# Antibody Fv variants against L-ascorbate oxidase

The target was a plastocyanin-like domain of L-ascorbate oxidase, a copper enzyme from Cucurbita pepo var. melopepo. The site lay mostly on beta strands, taking in the N-terminal strand and its neighbours, and offered a mixture of aromatic, aliphatic and charged side chains.

Target sequence: SQIRHYKWEVEYMFWAPNCNENIVMGINGQFPGPTIRANAGDSVVVELTNKLHTEGVVIHWHGILQRGTPWADGTASISQCAINPGETFFYNFTVDNPGTFFYHGHLGMQRSAGLYGSLIVD

Starting Fv: VH: QVQLQESGPGLVKPSQTLSLTCSFSGFPATPGYLGFGWIRQPSGKGLEWLAYIYNDGNIKYNPSLKSRLTISKDTSKNQVSLKITSVTAADTAVYFCARAFYLTPDYWGQGTLVTVSS VL: DIQMTQSTSSLSASVGDRVTITCRASQRIDDDLAWYQQKPGKAVKLLIYYADTLDSGVPSRFSGSGSGTDYTLTISSLQQEDFATYFCQQYYRNSGTFGQGTKLEIK

Predicted structure:
Amino acid sequence: SQIRHYKWEVEYMFWAPNCNENIVMGINGQFPGPTIRANAGDSVVVELTNKLHTEGVVIHWHGILQRGTPWADGTASISQCAINPGETFFYNFTVDNPGTFFYHGHLGMQRSAGLYGSLIVD
Amino acid sequence: QVQLQESGPGLVKPSQTLSLTCSFSGFPATPGYLGFGWIRQPSGKGLEWLAYIYNDGNIKYNPSLKSRLTISKDTSKNQVSLKITSVTAADTAVYFCARAFYLTPDYWGQGTLVTVSS
Amino acid sequence: DIQMTQSTSSLSASVGDRVTITCRASQRIDDDLAWYQQKPGKAVKLLIYYADTLDSGVPSRFSGSGSGTDYTLTISSLQQEDFATYFCQQYYRNSGTFGQGTKLEIK
């Protein structure tokens, strides 16, 4: 197993489908966000910097099983604590099972504003 | 905002010990595999990693230089230090401090030139 | 000990060109490969890690590819600010060796 470390920045960006400009939330300039690829047994660490000027960011990692100490996986703390503008936070979790998993923003309209993506475990 | 600043002697005589200090700020103390280290570049040559010291206290030295290197970290001062013993002209280089995840330096200082000369 | 070879030490190109820089490892390194940009008077910059993952803040004209022992950095449309020296680095297991560098000169 390995630790796969990713560096992400969340910020607003313009997206103009059908000539209509929209403000969406991108990760590293990407909408939808990046796909994380890992092997079963790897640990994934996401160093996330919130570059949104006025709102917090929370990412939920759907379908990811936490091994060992479920209370220490930070699910309740992570899901309830926003990453403040300008702050950096480290998500750390183990991916034990092959499959396709999803992540998305949890606060307000973050998911519908484009803060989502996939995690592929081989 | 993150910062890395090298400080060194500029000129060192052969056979002496070269001492370098890196002041850092704005970097997290976790995870354990994040750390700080030193890379050097002799004039007109490539990059050579020297040593890393991690948040969990683990240390890695470049095996080709290990017998001459000592890296240490003073967490209370936010400083990482490197000593190289018994220097020769071959140790003349620009020395960079860096933050790293494992052996991947992702934030680098500006570098400080050290010349070994009589 | 894993050696990294950048066979081209210097190359010239014009603004707008597509440029490729190659790097070869002396053994397979499981995509544990990074690319760095060095400009005179500035801090060295990580561009790509895991062979093809862009670091945050790196322009999308930069891309990495390759596998096994052979890896490539591509700049899809060269800009004036891309004049620099580029290094590859492997970090497979407990080794962190760099290639010799490729200096990119703008015509």
């Amino acid at each position: 197993s390995q630790i796969r470390h990713y560096k992400w920045e969340v910020e607003y960006m313009f997206w103009a489908p059908n000539c209509n400009e929209n403000i969406v939330m991108g990760i590293n300039g990407q909408f939808p966000g990046p796909t994380i690829r890992a092997n079963a047994g790897d640990s994934v660490v996401v160093e996330l910097t919130n570059k949104l000027h006025t709102e917090g960011v929370v990412i939920h990692w759907h379908g990811i099983l936490q091994r060992g100490t479920p209370w220490a996986d930070g699910t309740a703390s992570i899901s309830q604590c926003a990453i403040n503008p300008g702050e950096t936070f480290f998500y750390n979790f183990t991916v034990d099972n092959p499959g396709t998993f999803f992540y998305h923003g949890h606060l307000g309209m973050q998911r519908s504003a484009g803060l989502y993506g996939s995690l592929i475990v081989d | 905002q993150v910062q890395l600043q090298e400080s060194g002697p500029g000129l060192v005589k052969p056979s002496q010990t070269l001492s370098l200090t890196c002041s850092f700020s704005g970097f997290p103390a976790t995870p354990g595999y994040l750390g700080f280290g030193w890379i050097r570049q002799p004039s007109g040559k490539g990059l050579e990693w020297l040593a890393y010291i991690y948040n969990d206290g683990n240390i890695k030295y470049n095996p080709s230089l290990k017998s001459r290197l000592t890296i240490s970290k003073d967490t209370s001062k936010n400083q990482v230090s490197l000593k190289i013993t018994s220097v020769t002209a071959a140790d003349t280089a620009v020395y960079f401090c860096a933050r790293a995840f494992y052996l991947t330096p992702d934030y680098w200082g500006q570098g400080t030139l050290v010349t070994v000369s009589s | 000990d894993i050696q990294m070879t950048q066979s081209t030490s210097s190359l010239s190109a014009s603004v707008g060109d597509r440029v490729t820089i190659t790097c070869r490892a002396s053994q397979r390194i499981d995509d544990d490969l990074a690319w760095y940009q060095q400009k005179p008077g500035k801090a060295v910059k990580l561009l790509i890690y895991y062979a093809d993952t862009l670091d945050s803040g790196v322009p999308s004209r930069f891309s990495g590819s390759g596998s096994g022992t052979d890896y490539t950095l591509t700049i899809s449309s060269l800009q004036q600010e891309d004049f620099a020296t580029y290094f590859c680095q492997q970090y497979y297991r407990n080794s962190g060796t760099f290639g010799q560098g490729t200096k990119l000169e703008i015509k």

All structures and outcomes here were computed, so each verdict reflects a prediction about the interface and not a measured affinity. Binder residues are marked VH or VL, and numbering runs sequentially along each chain instead of following an antibody scheme. Each candidate was built on, and compared with, the best design up to that point, called the template.

## VL D55S

VL D55, in CDR-L2, lay against target K7 and formed a salt bridge with it. For VL D55S, predicted binding was lower. The complex could not be modelled with confidence, leaving the new contacts unknown. Serine has no charge to pair with lysine, which was a likely cause.

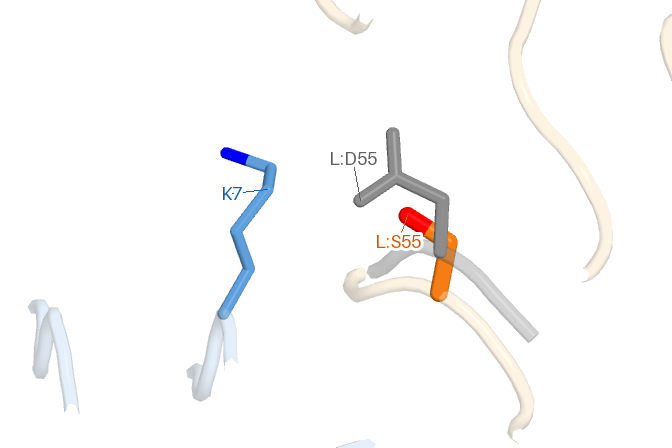
VL D55S beside target K7, with the old side chain in gray, the new one in orange and the target in blue. Dashes in these pictures mark polar contacts in a single prediction; the discussion ignores those that don't recur across predictions.

## VL D55W

This candidate replaced the same aspartate, the partner of target K7, with tryptophan. Modelling indicated impaired binding and gave no reliable placement of the Fv. An indole ring can lie along a lysine side chain, but here it apparently could not stand in for the charge pair.

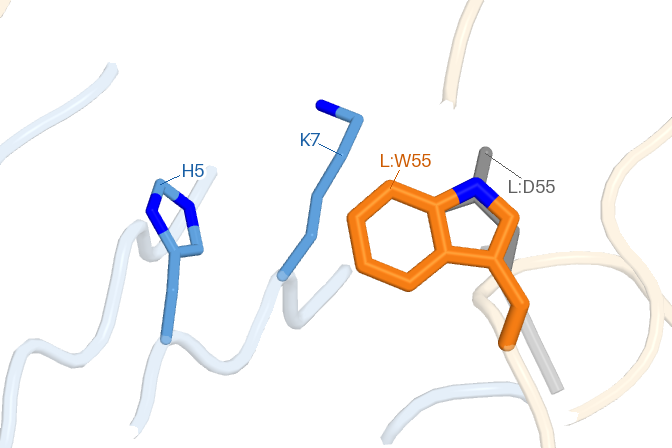
VL D55W with target H5 and K7.

## VH Y33I

VH Y33, in CDR-H1, rested on target I3, H5 and V45 and hydrogen-bonded to that histidine. With isoleucine in its place, affinity was predicted to fall. The binding geometry was uncertain, but a shorter, branched side chain without a hydroxyl would probably reproduce neither the reach of tyrosine nor its hydrogen bond.

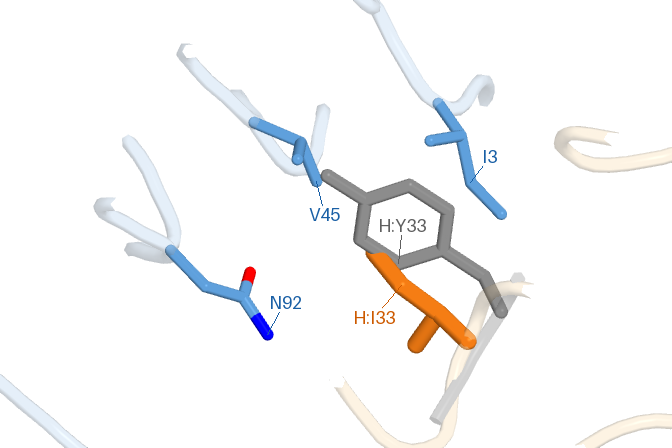
VH Y33I with target I3, V45 and N92, the old binder superimposed on the new pose.

## VH F101S

Serine was substituted for VH F101, a CDR-H3 residue whose ring met target H5. The predicted outcome was a loss of affinity. No dependable structure emerged, though removing the ring presumably took away much of the surface that had covered the histidine.

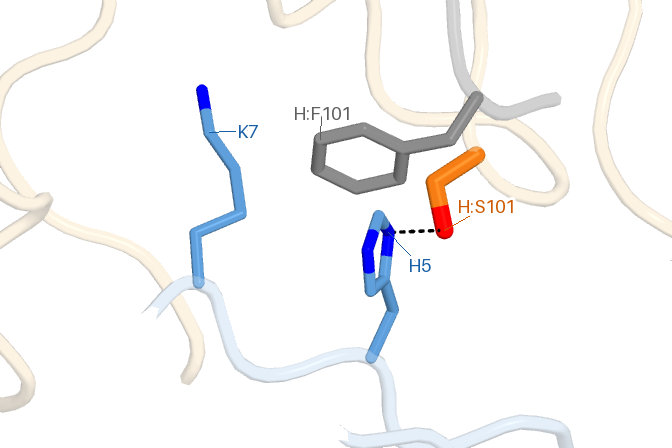
VH F101S with target H5 and K7.

## VH F101Q

Here the phenylalanine against target H5 became glutamine. Set against the template, the variant was inferior in predicted binding, and its position on the target was unresolved. Glutamine is longer than serine but also polar, so the two results suggested that this contact benefited from a broad, nonpolar ring.

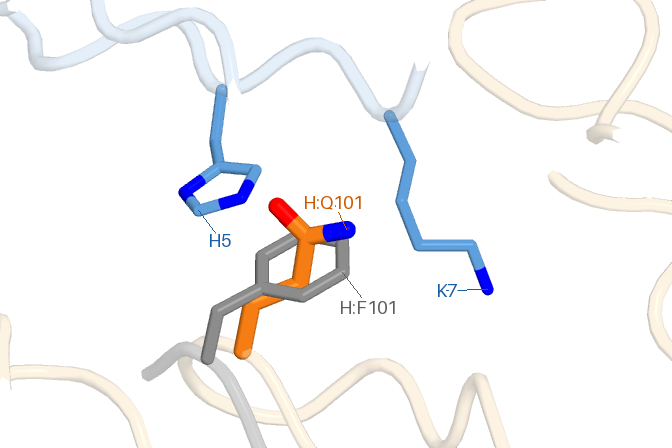
VH F101Q near target H5 and K7.

## VL D55Y

Tyrosine took the place of VL D55, which had been salt-bridged to target K7. Computed binding was lower for this mutation, with no trustworthy model of the contacts. Small and large neutral replacements had now fared worse alike, pointing to the missing negative charge as the shared cause.

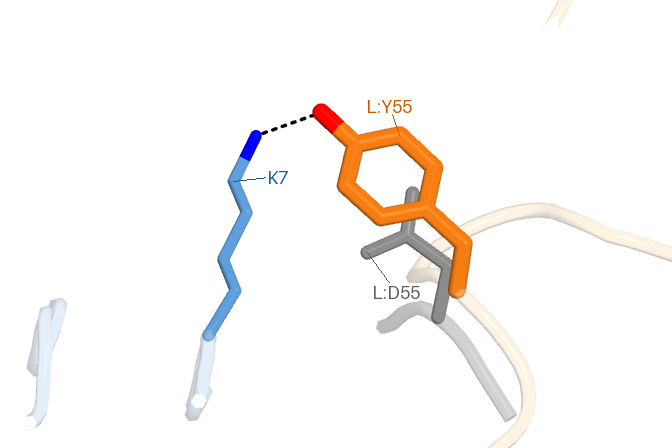
VL D55Y beside target K7.

## VL S56D

VL S56, a CDR-L2 residue touching target E9, was changed to aspartate. The model reported impaired binding. It settled on no convincing arrangement, but repulsion between the new carboxylate and target E9 was a plausible explanation. The starting Fv remained the template.

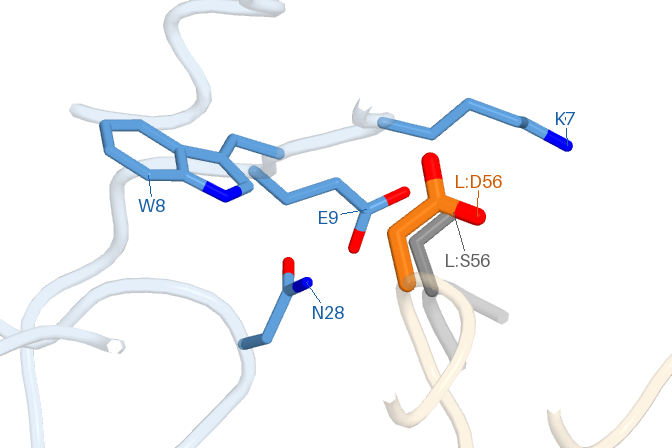
VL S56D with target K7, W8, E9 and N28.

## VH Y102E

VH Y102, in CDR-H3, leaned on target I3. With glutamate at this position, affinity was predicted to rise, and the candidate became the template. VH E102 only grazed target I3, so direct contacts did not explain the gain. A longer-range attraction to the basic residues of the target's N-terminal strand was one possibility.

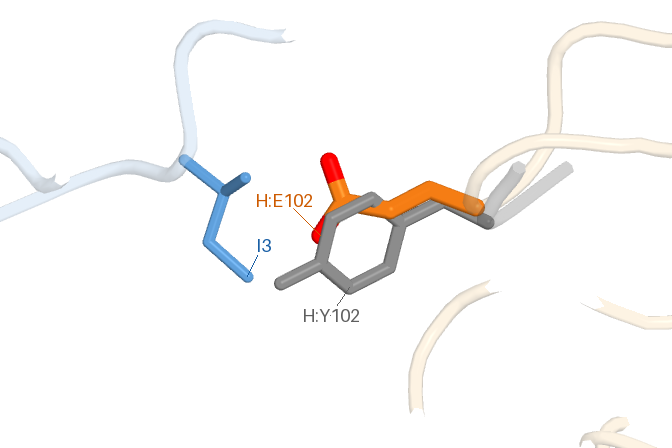
VH Y102E beside target I3.

## VH T30G

VH T30, in CDR-H1, had only marginal contact with target F90 and was mutated to glycine. The prediction was a gain of affinity, and the mutation was carried forward. VH G30 likewise just brushed target F90, but nearby VH P28 now reached target T88. Glycine allows backbone angles that threonine disfavors, which may have let the loop settle more closely on the strand.

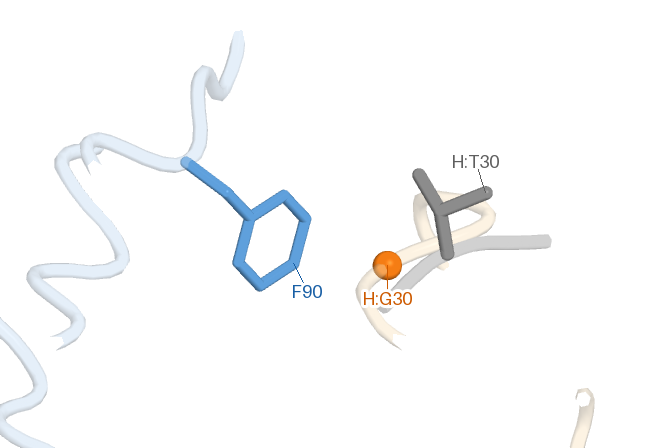
VH T30G near target F90.

## VH L34M

VH L34, another CDR-H1 residue, sat against target F90 and was exchanged for methionine. Compared with the template, the variant was slightly inferior in predicted binding and was not kept.

VH M34 touched both target H5 and F90. Elsewhere, VL Y49 gained a hydrogen bond to the backbone of target H5 and VL S56 met target K7, while VH Y107 lost its contact with that lysine. That loss, or the cost of ordering a more flexible side chain, may have outweighed the additions.

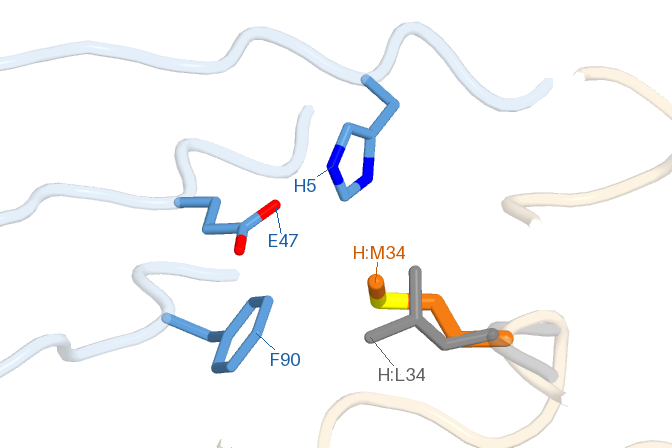
VH L34M with target H5, E47 and F90.

## VL Y91F

VL Y91, in CDR-L3, made no consistent contact with the target. For VL Y91F, predicted binding was slightly higher, and the mutation joined VH T30G/Y102E in the template. The phenylalanine had no persistent contact either, so the interface offered no explanation. Any effect of removing the hydroxyl was probably indirect.

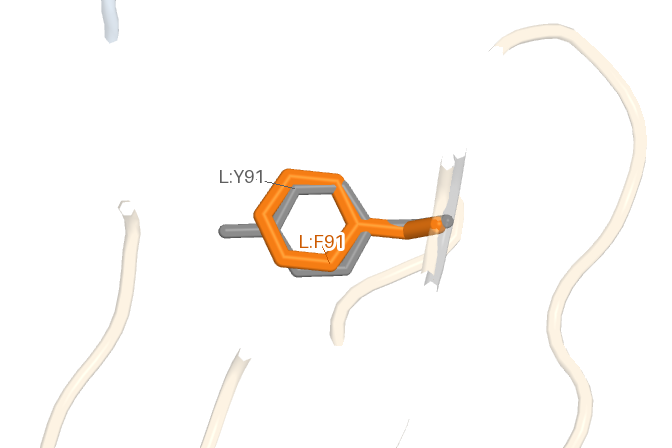
VL Y91F, with no target residue close enough to be drawn.

## VH L34P

Proline replaced the leucine at VH 34, which had rested on target F90. Modelling indicated severely impaired binding. VH P34 made no lasting target contact, and VL D55 no longer packed against target K7. VH F101 picked up that lysine, while VL D32 gained a hydrogen bond to target Q2 and a salt bridge to target R4.

Proline restricts the backbone and lacks an amide hydrogen, so it may have distorted CDR-H1 and shifted the Fv. The new polar contacts evidently did not compensate.

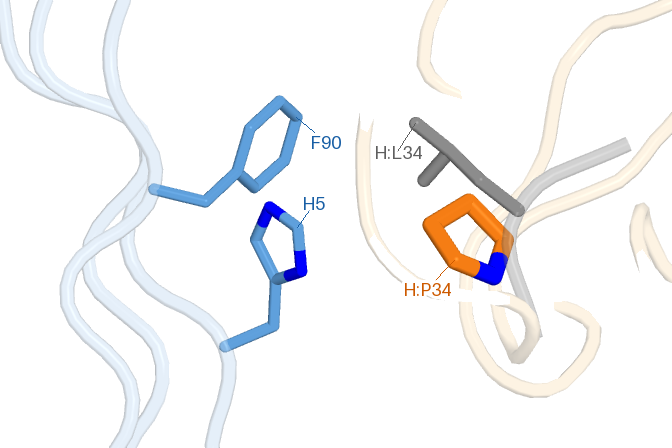
VH L34P with target H5 and F90.

## VH P28M

In the template, VH P28 of CDR-H1 lay across target T88 and F90. With methionine there, affinity was predicted to hold about steady, and the proline was retained. VH M28 met the same target residues, and VL S56 added a contact with target K7. The position seemed to call for nonpolar surface more than for the particular shape of proline.

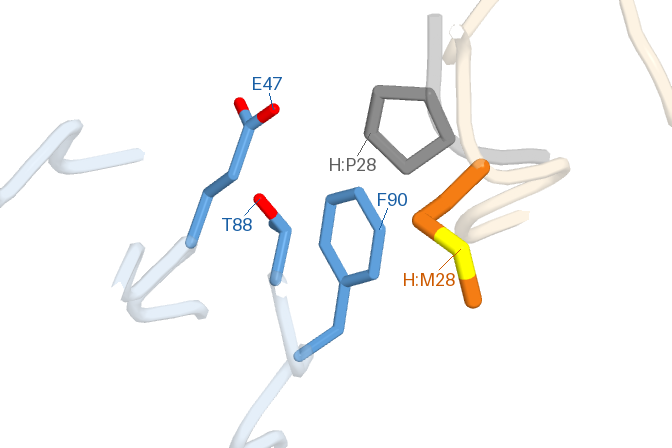
VH P28M with target E47, T88 and F90.

## VH Y33Q

Glutamine was put in place of VH Y33, which spanned target I3, H5 and V45 and hydrogen-bonded to the histidine. The predicted result was a large loss of affinity. VH Q33 kept only the contact with target I3. VH F101 now reached target I3 and V45, and VL D32 hydrogen-bonded to target Q2, but packing was lost between VL T53 and target Y6 and between VL D55 and target K7.

Changes in both chains suggested that the tyrosine helped position the whole Fv as well as covering its own patch.

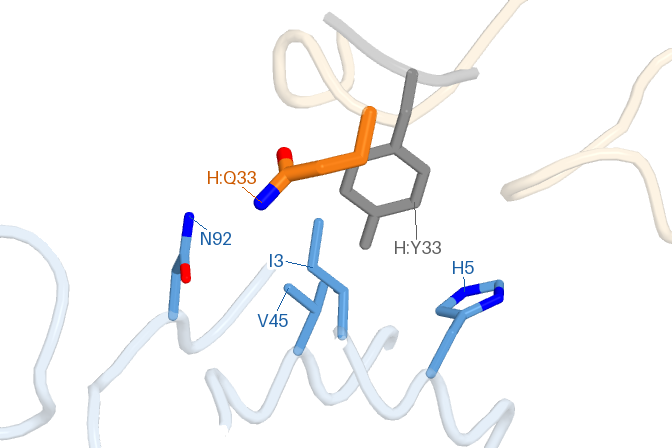
VH Y33Q with target I3, H5, V45 and N92.

## VH G30D

VH G30, which scarcely reached target F90, was changed to aspartate. Against the template, this variant was far inferior in computed binding. VH D30 pressed on target F90, and VH P28 lost its contact with that ring. VH Y33 gained packing with target F90 and N92 and a hydrogen bond to the latter, while giving up target I3 and its hydrogen bond to target H5.

A carboxylate is a poor partner for a nonpolar ring, and accommodating it probably pulled the loop out of a more favorable arrangement.

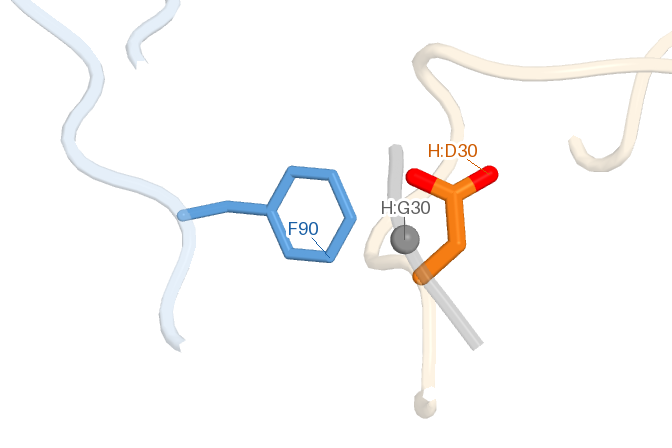
VH G30D beside target F90.

## VH Y33E

This candidate put glutamate at VH 33, where tyrosine had covered target I3, H5 and V45. Predicted binding was much lower. VH E33 still touched target I3 and hydrogen-bonded to target H5, but no longer packed against target H5 or V45. VH P31, VH L34 and VH F101 gained contacts with target V45, H5 and K7, respectively, and VL T53 lost target Y6.

Keeping a hydrogen bond was therefore not enough in the model. Taken with the isoleucine and glutamine results, this suggested that the broad aromatic ring supplied much of the tyrosine's value.

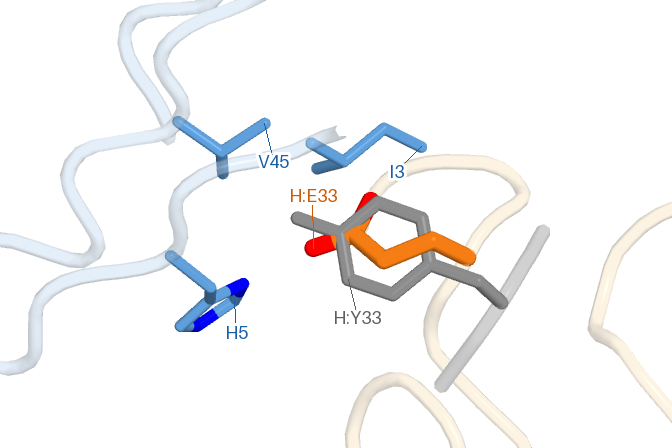
VH Y33E with target I3, H5 and V45.

## VH T30G/Y102E with VL Y91F

The best design overall carried VH T30G/Y102E and VL Y91F. Its predicted binding was far better than that of the starting Fv, and its interface was modelled with confidence.

Final Fv: VH: QVQLQESGPGLVKPSQTLSLTCSFSGFPAGPGYLGFGWIRQPSGKGLEWLAYIYNDGNIKYNPSLKSRLTISKDTSKNQVSLKITSVTAADTAVYFCARAFELTPDYWGQGTLVTVSS VL: DIQMTQSTSSLSASVGDRVTITCRASQRIDDDLAWYQQKPGKAVKLLIYYADTLDSGVPSRFSGSGSGTDYTLTISSLQQEDFATYFCQQFYRNSGTFGQGTKLEIK

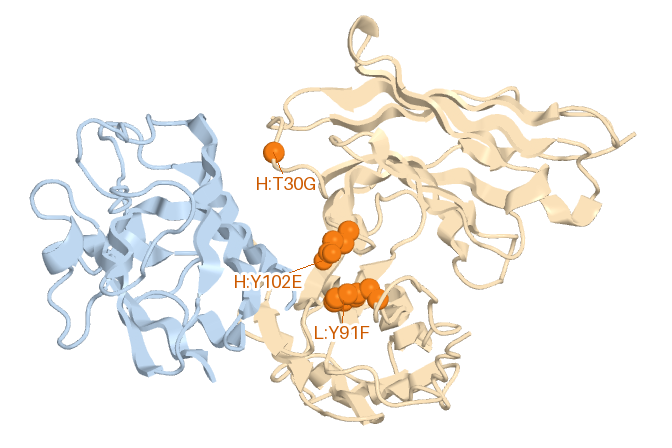
The whole final complex, with the target in pale blue, the binder in pale orange and the side chains that differ from the start as orange spheres.

## What the predictions favored at this site

The predictions favored aromatic side chains around target H5: tyrosine at VH 33, which also covered target I3 and V45, and phenylalanine at VH 101. Target F90 was best served by a nonpolar CDR-H1 surface made of VH P28, VH P31 and VH L34, with glycine at VH 30. Methionine was about as good at VH 28 and slightly poorer at VH 34.

Target K7 called for an acidic partner at VL 55. The modelled interface also included salt bridges from VH D106 to target K7 and from VH R99 to target E47, while VL Y49 and VL Y50 lay against target Y6 and hydrogen-bonded to the backbone of its strand, although those binder positions were not varied. Away from the close contacts, glutamate was preferred to tyrosine at VH 102, and phenylalanine was slightly preferred at VL 91.

The predictions argued against replacing the aromatic rings at VH 33 or VH 101, neutralizing VL D55, or putting proline at VH 34. They also disfavored aspartate at VL 56, next to target E9, and at VH 30, next to target F90. Contacts gained elsewhere did not rescue predicted binding once the packing of VH Y33 or VH L34 had been lost.